# Mutating a helical minibinder against a DUF86 domain-containing protein

A proline set into a helix, with alanines to one side and aspartates to the other, marked the site on this target, a DUF86 domain-containing protein from Acidimicrobiia. All structures and binding effects described here were computed, and none was measured.

Target sequence: MTPAGPDREVVGRRLRALDDALADLEILRDVSVDRLRAEPLTRAAAERLLQVVVDLAIDVNAHLVVTALGRAPATGRESFTLLVDVGAIDQELADRLAPSAGLRNVLVHRYTDIRVELVAAAIGPVLDDFAAYVRAVATHIA

Starting binder, 81 residues: MSSIAESLRKAYSIIEKLSDPASRAKKKRIWYEFLVALFDNGEFNEEKAGEALEEFESGPLTPEEQEILRLLKEVFEAAKN

The binder faced that proline, Pro125, and its surroundings with helix 1, helix 2 and the following loop. Each round mutated the best design so far.

## Round 1: A5M

Binder Ala5, in helix 1, touched target Glu117 and hydrogen-bonded to it through the backbone. A5M ranked far lower. Methionine added target Val33, Ala120 and Ala121, but binder Arg9 and Trp31 lost packing against those alanines, suggesting that the extra bulk displaced its neighbours.

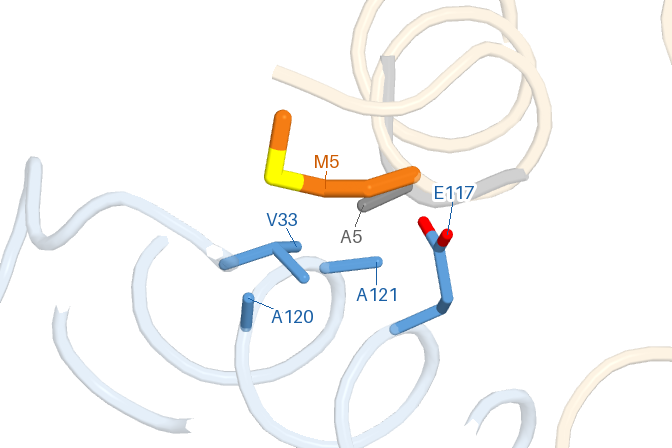
A5M, with the old side chain gray, the new one orange, and target Val33, Glu117, Ala120 and Ala121 blue. Dashes in these pictures mark polar contacts in a single prediction; the discussion ignores those that don't recur across predictions.

## Round 2: I4V

I4V shortened a helix 1 isoleucine that lay against target Ile114 and Glu117. It was predicted to be neutral and was not kept. Valine touched both residues, though the backbone hydrogen bond to Glu117 disappeared, so the missing carbon apparently contributed little.

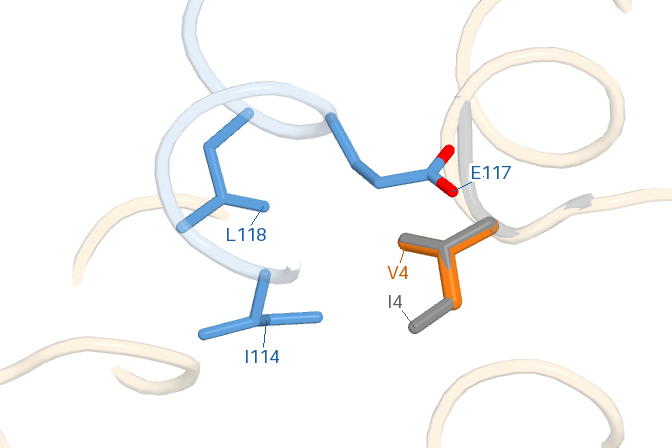
I4V beside target Ile114, Glu117 and Leu118.

## Round 3: I4T

I4T put a hydroxyl into the same contact with target Ile114 and Glu117. It scored about level with the start, which was retained. Threonine preserved the packing and the backbone hydrogen bond, suggesting that this spot tolerated some polarity.

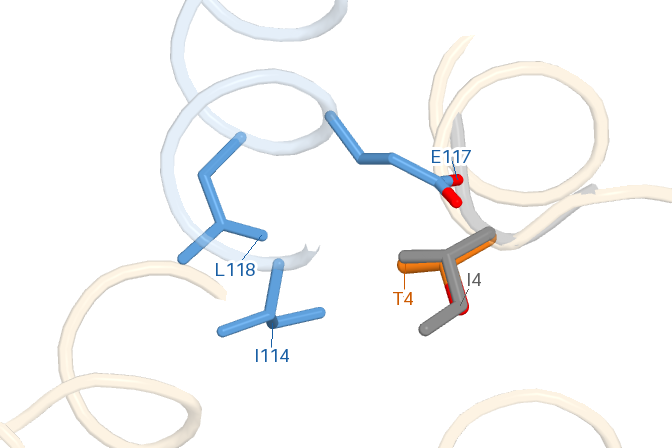
I4T beside target Ile114, Glu117 and Leu118.

## Round 4: W31Y, E33D, V36A, N41D

In binder helix 2, Trp31 touched target Ala121 and Pro125, Glu33 met Arg77 and Pro99, and Val36 covered Gly102. The loop's Asn41 grazed target Asn105 and His109. Mutating all four was predicted to be strongly deleterious.

Asp33 kept the salt bridge to target Arg77 and Asp41 stayed peripheral, while Tyr31 and Ala36 hardly reached the surface. Lost nonpolar packing was a plausible cause, though no mutation was isolated.

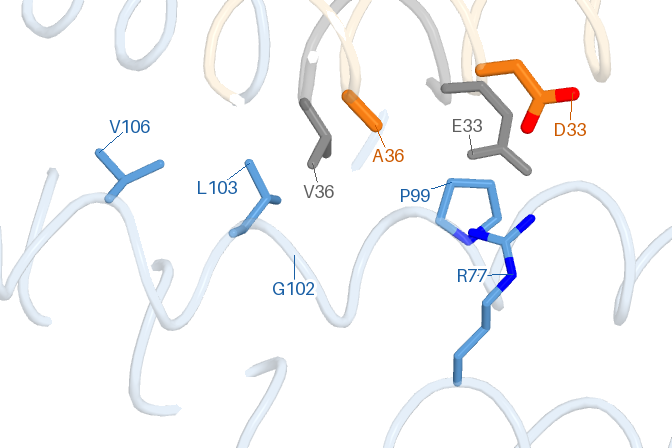
E33D and V36A with target Arg77, Pro99 and Gly102.

## Round 5: R9H

Binder Arg9, in helix 1, hydrogen-bonded to the backbone of target Val31 and Ala120 and rested against Ala120 and Ala121. R9H scored far below the start. Histidine kept the Ala120 bond and the Ala121 contact, but was probably too short to bridge to Val31.

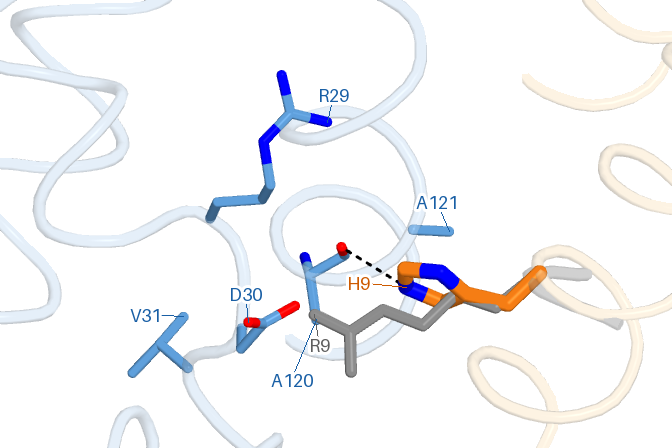
R9H near target Val31, Ala120 and Ala121.

## Round 6: R9V

R9V replaced the same backbone-binding arginine with a small hydrophobic residue. The design ranked lower. Valine touched only target Ala121, which binder Trp31 no longer reached. The likely cost was the hydrogen bonds, which a hydrocarbon side chain cannot make.

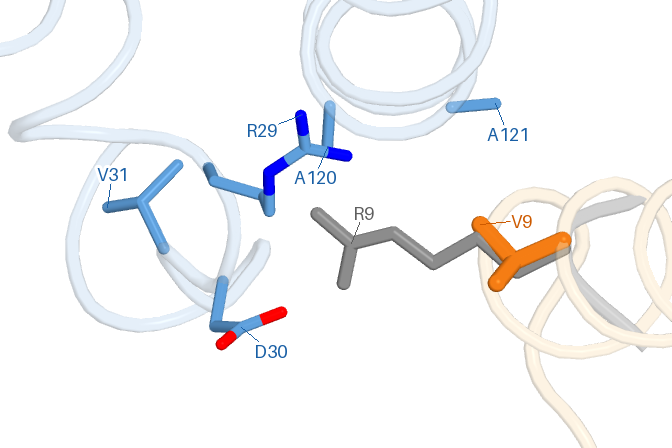
R9V near target Val31, Ala120 and Ala121.

## Round 7: A5V, Y12T, E16D, R29Q

In binder helix 1, Ala5 touched target Glu117, Tyr12 lay on Pro125 and bonded to Asp129, and Glu16 sat near Asp128. Binder Arg29, in helix 2, touched target Asp95. The combination ranked far lower.

Thr12 lost the hydrogen bond, and Val5 reached the same extra residues as methionine had, while Asp16 and Gln29 kept their neighbours. Crowding at position 5 or the missing bond could have been responsible.

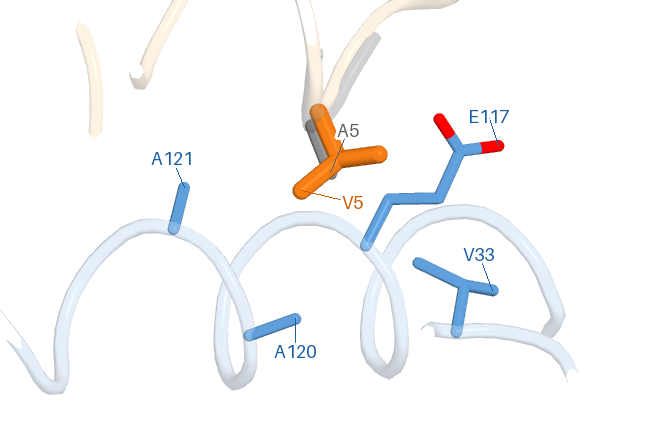
A5V among target Val33, Glu117, Ala120 and Ala121.

## Round 8: I4L, A25V, R29Q, F39W

Binder Ile4 touched target Ile114 and Glu117, while helix 2's Ala25 and Arg29 met target Glu92 and Asp95. The loop's Phe39 spread across target Val106, His109, Thr112, Ile114, Arg115 and Leu118. Together, the mutations were predicted to be deleterious.

The first three positions kept their partners, and binder Val36 gained target Leu103, but Trp39 lost His109 and Leu118. The larger ring may have fitted poorly, although it was not tested alone.

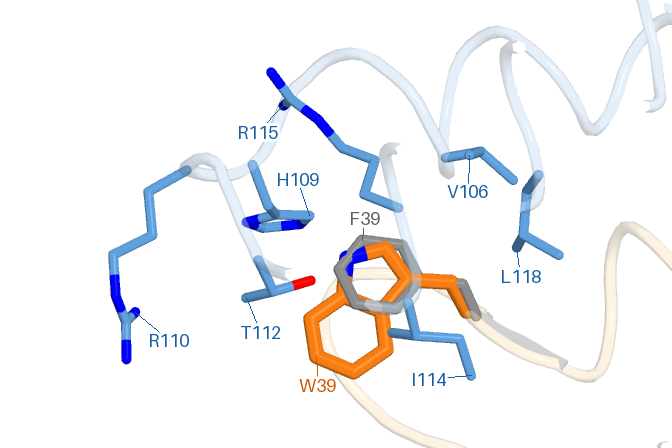
F39W with target Val106, His109, Ile114, Arg115 and Leu118.

## Round 9: S3E, R9K, E33D, L38M

Binder Ser3, near the N-terminus, brushed target Glu117, Arg9 bridged Val31 and Ala120, Glu33 paired with Arg77, and helix 2's Leu38 touched Leu118. This set scored below the start.

Asp33 and Met38 held their contacts, Glu3 found no lasting partner, and Lys9 packed without the backbone hydrogen bonds. Positive charge alone may not replace arginine's forked hydrogen-bond donor, though the other mutations could also have mattered.

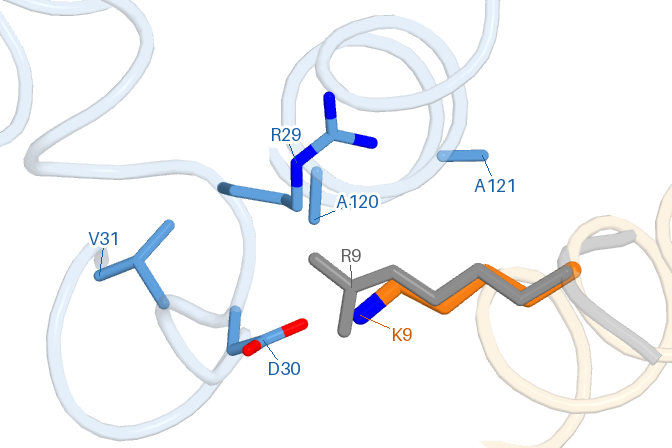
R9K near target Val31, Ala120 and Ala121.

## Round 10: R9A

R9A cut the side chain linking target Val31 and Ala120 down to a methyl group. It ranked lower. Alanine made no stable contact, and binder Trp31 lost target Ala121. This again pointed to arginine's hydrogen bonds, although the contacts did not explain why histidine had fared worse than alanine.

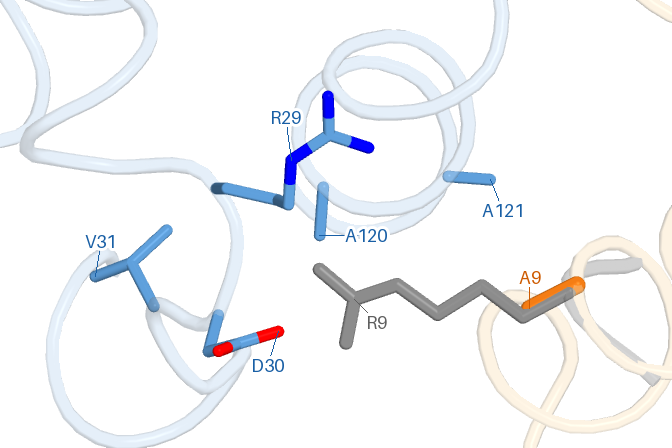
R9A near target Val31, Ala120 and Ala121.

## Round 11: F39G

F39G removed the loop's aromatic ring from its broad target patch between Val106 and Leu118. The mutant ranked higher and became the best design so far.

Glycine only skimmed target Asn105, Val106 and Leu118. However, binder Val36 gained target Leu103, and binder Asn41 formed a backbone-to-backbone hydrogen bond with Asn105. A small, flexible residue may have let the loop settle in a way that the ring, despite its many contacts, had prevented.

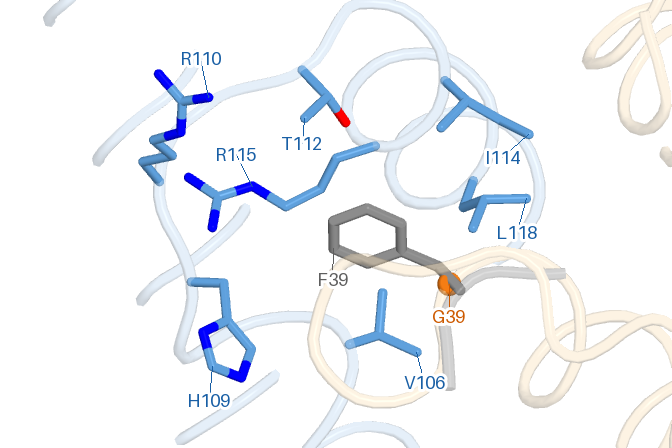
F39G with target Val106, His109, Ile114, Arg115 and Leu118.

## Round 12: L38W

With Gly39 carried forward, L38W enlarged the helix 2 residue touching target Leu118. The mutation was predicted to be deleterious.

Tryptophan added target Val106 and Ile114, binder Leu35 gained Leu103 and Leu118, and binder Asp40 made a backbone hydrogen bond to His109. The bond from binder Asn41 to target Asn105 vanished, however, so the bulk may have disturbed the loop's new arrangement.

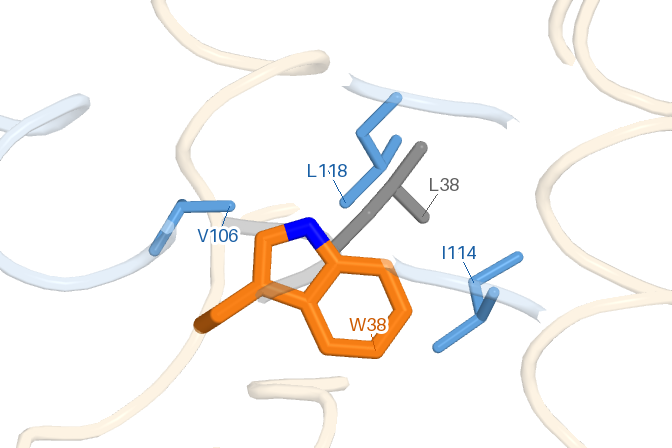
L38W with target Val106, Ile114 and Leu118, the old binder laid onto the new pose.

## Round 13: S2L, A25E, W31F, Y32W

Binder Ser2 had no lasting contact. In helix 2, Ala25 touched target Glu92, Trp31 met Ala121 and Pro125, and Tyr32 lay against Pro99, Ser100, Pro125 and Asp129, hydrogen-bonding to the last two. The combination scored above the F39G design, and all four mutations were kept.

Trp32 still bonded to target Asp129 and extended its packing to Arg96, Leu103 and Val126. Glu25 formed a salt bridge with target Arg96, despite nearby Glu92. Phe31 kept target Pro125, and Leu2 stayed free. Binder Arg9 also gained a bond to the backbone of target Arg29, and binder Tyr12 switched its bond to Asp128. The broader ring and the new charge pair were plausible contributors, but neither was isolated.

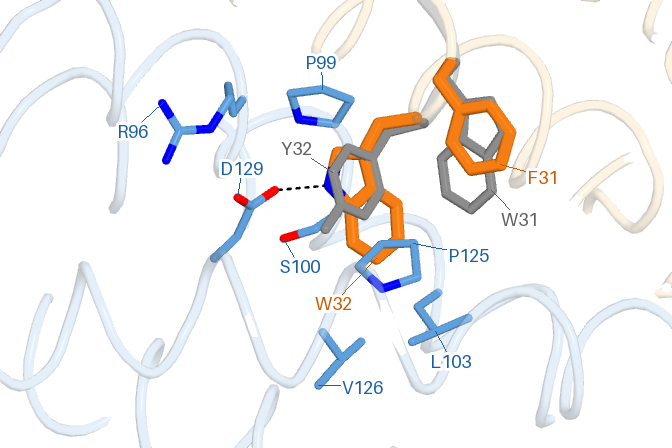
Y32W and W31F with target Arg96, Pro99, Leu103, Pro125 and Asp129.

## Round 14: R9D

Binder Arg9 now bonded to the backbone of target Arg29, Val31 and Ala120. R9D ranked far lower than the best design so far. Aspartate made no steady contact, probably because a short, negative side chain cannot donate hydrogen bonds to backbone carbonyls.

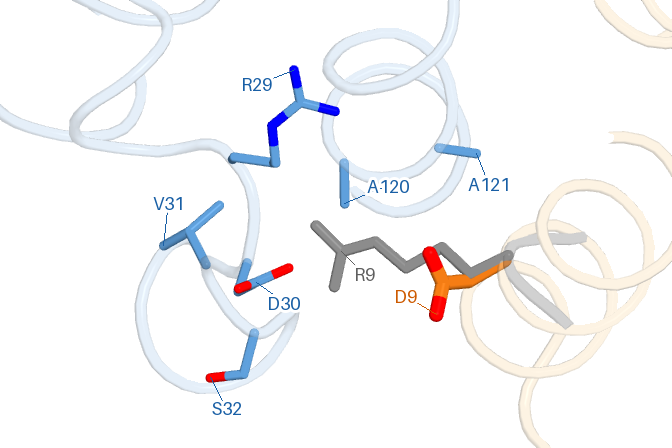
R9D near target Arg29, Val31 and Ala120.

## Round 15: L35E

L35E placed a charge where helix 2 rested on target Ala122. It was predicted to be strongly deleterious. The binder adopted a different pose, with Glu35 touching target Leu118 and forming a salt bridge with Arg115. The cost of burying a carboxylate on a nonpolar surface may have driven the shift.

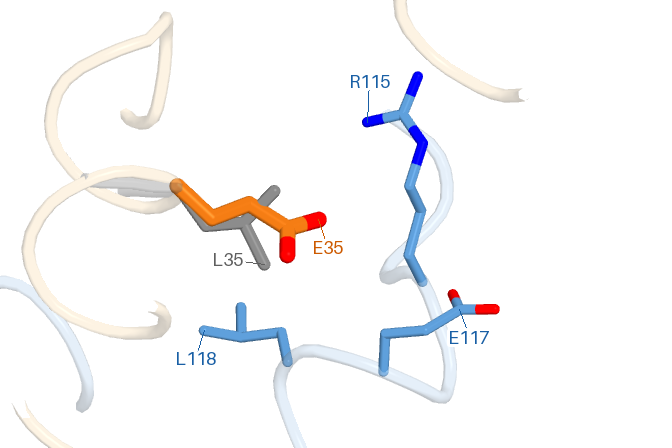
L35E with target Arg115, Glu117 and Leu118, the old binder overlaid on the new pose.

## Round 16: F31I

Binder Phe31, in helix 2, lay against target Pro125. F31I scored far below the best design so far. The pose changed, and isoleucine only grazed target Ala121. Aromatic faces pack well against proline, and a branched side chain probably could not substitute.

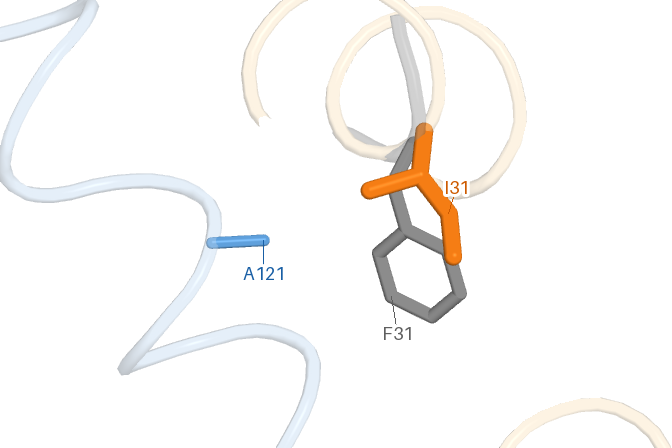
F31I with target Ala121, the old binder overlaid on the new pose.

## Round 17: I4V

I4V again shortened the residue touching target Ile114 and Glu117, now in the updated design. The ranking was essentially unchanged, and isoleucine stayed. Valine kept both partners and gained a backbone hydrogen bond to Glu117, while binder Phe31 lost its Pro125 packing. The contacts did not explain why that loss was tolerated.

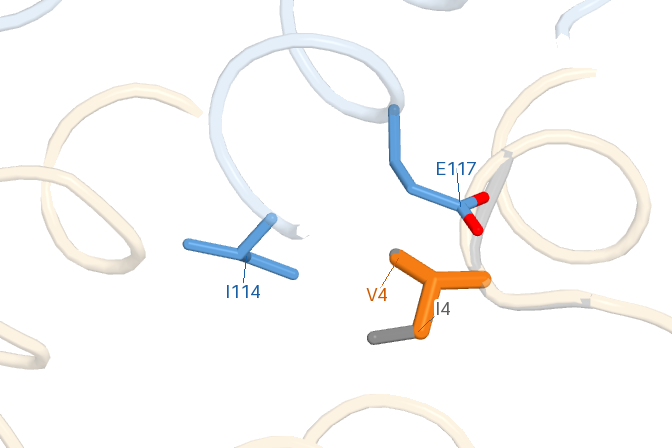
I4V beside target Ile114 and Glu117.

## What this target wants from a binder

The best design overall came from round 13 and carried S2L, A25E, W31F, Y32W and F39G. It ranked far higher than the start, and its interface was predicted with confidence.

Final binder: MLSIAESLRKAYSIIEKLSDPASREKKKRIFWEFLVALGDNGEFNEEKAGEALEEFESGPLTPEEQEILRLLKEVFEAAKN

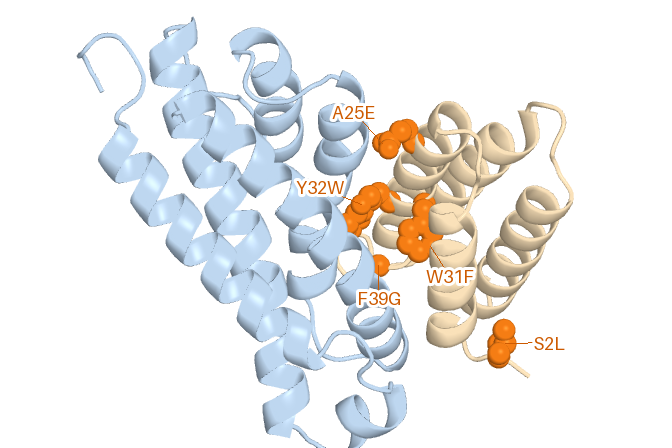
The final complex, with the target pale blue, the binder pale orange and side chains that differ from the start as orange spheres.

On binder helix 1, the predictions favored arginine at position 9 to reach the target backbone, and a small alanine at 5. Tyr12 supplied packing on target Pro125 and a hydrogen bond, though it was never mutated alone. Position 4 accepted isoleucine, valine or threonine.

On helix 2, they favored an aromatic ring at 31 facing target Pro125 and leucines at 35 and 38, followed by glycine at loop position 39. Tryptophan at 32, spanning target Pro99 and Pro125, and glutamate at 25, beside target Arg96, were favored as part of a group. Binder Glu33 provided the salt bridge to target Arg77.

The predictions argued against replacing binder Arg9, putting a negative charge at 35, or placing bulky side chains at 5, 38 or 39, even when these touched more of the target.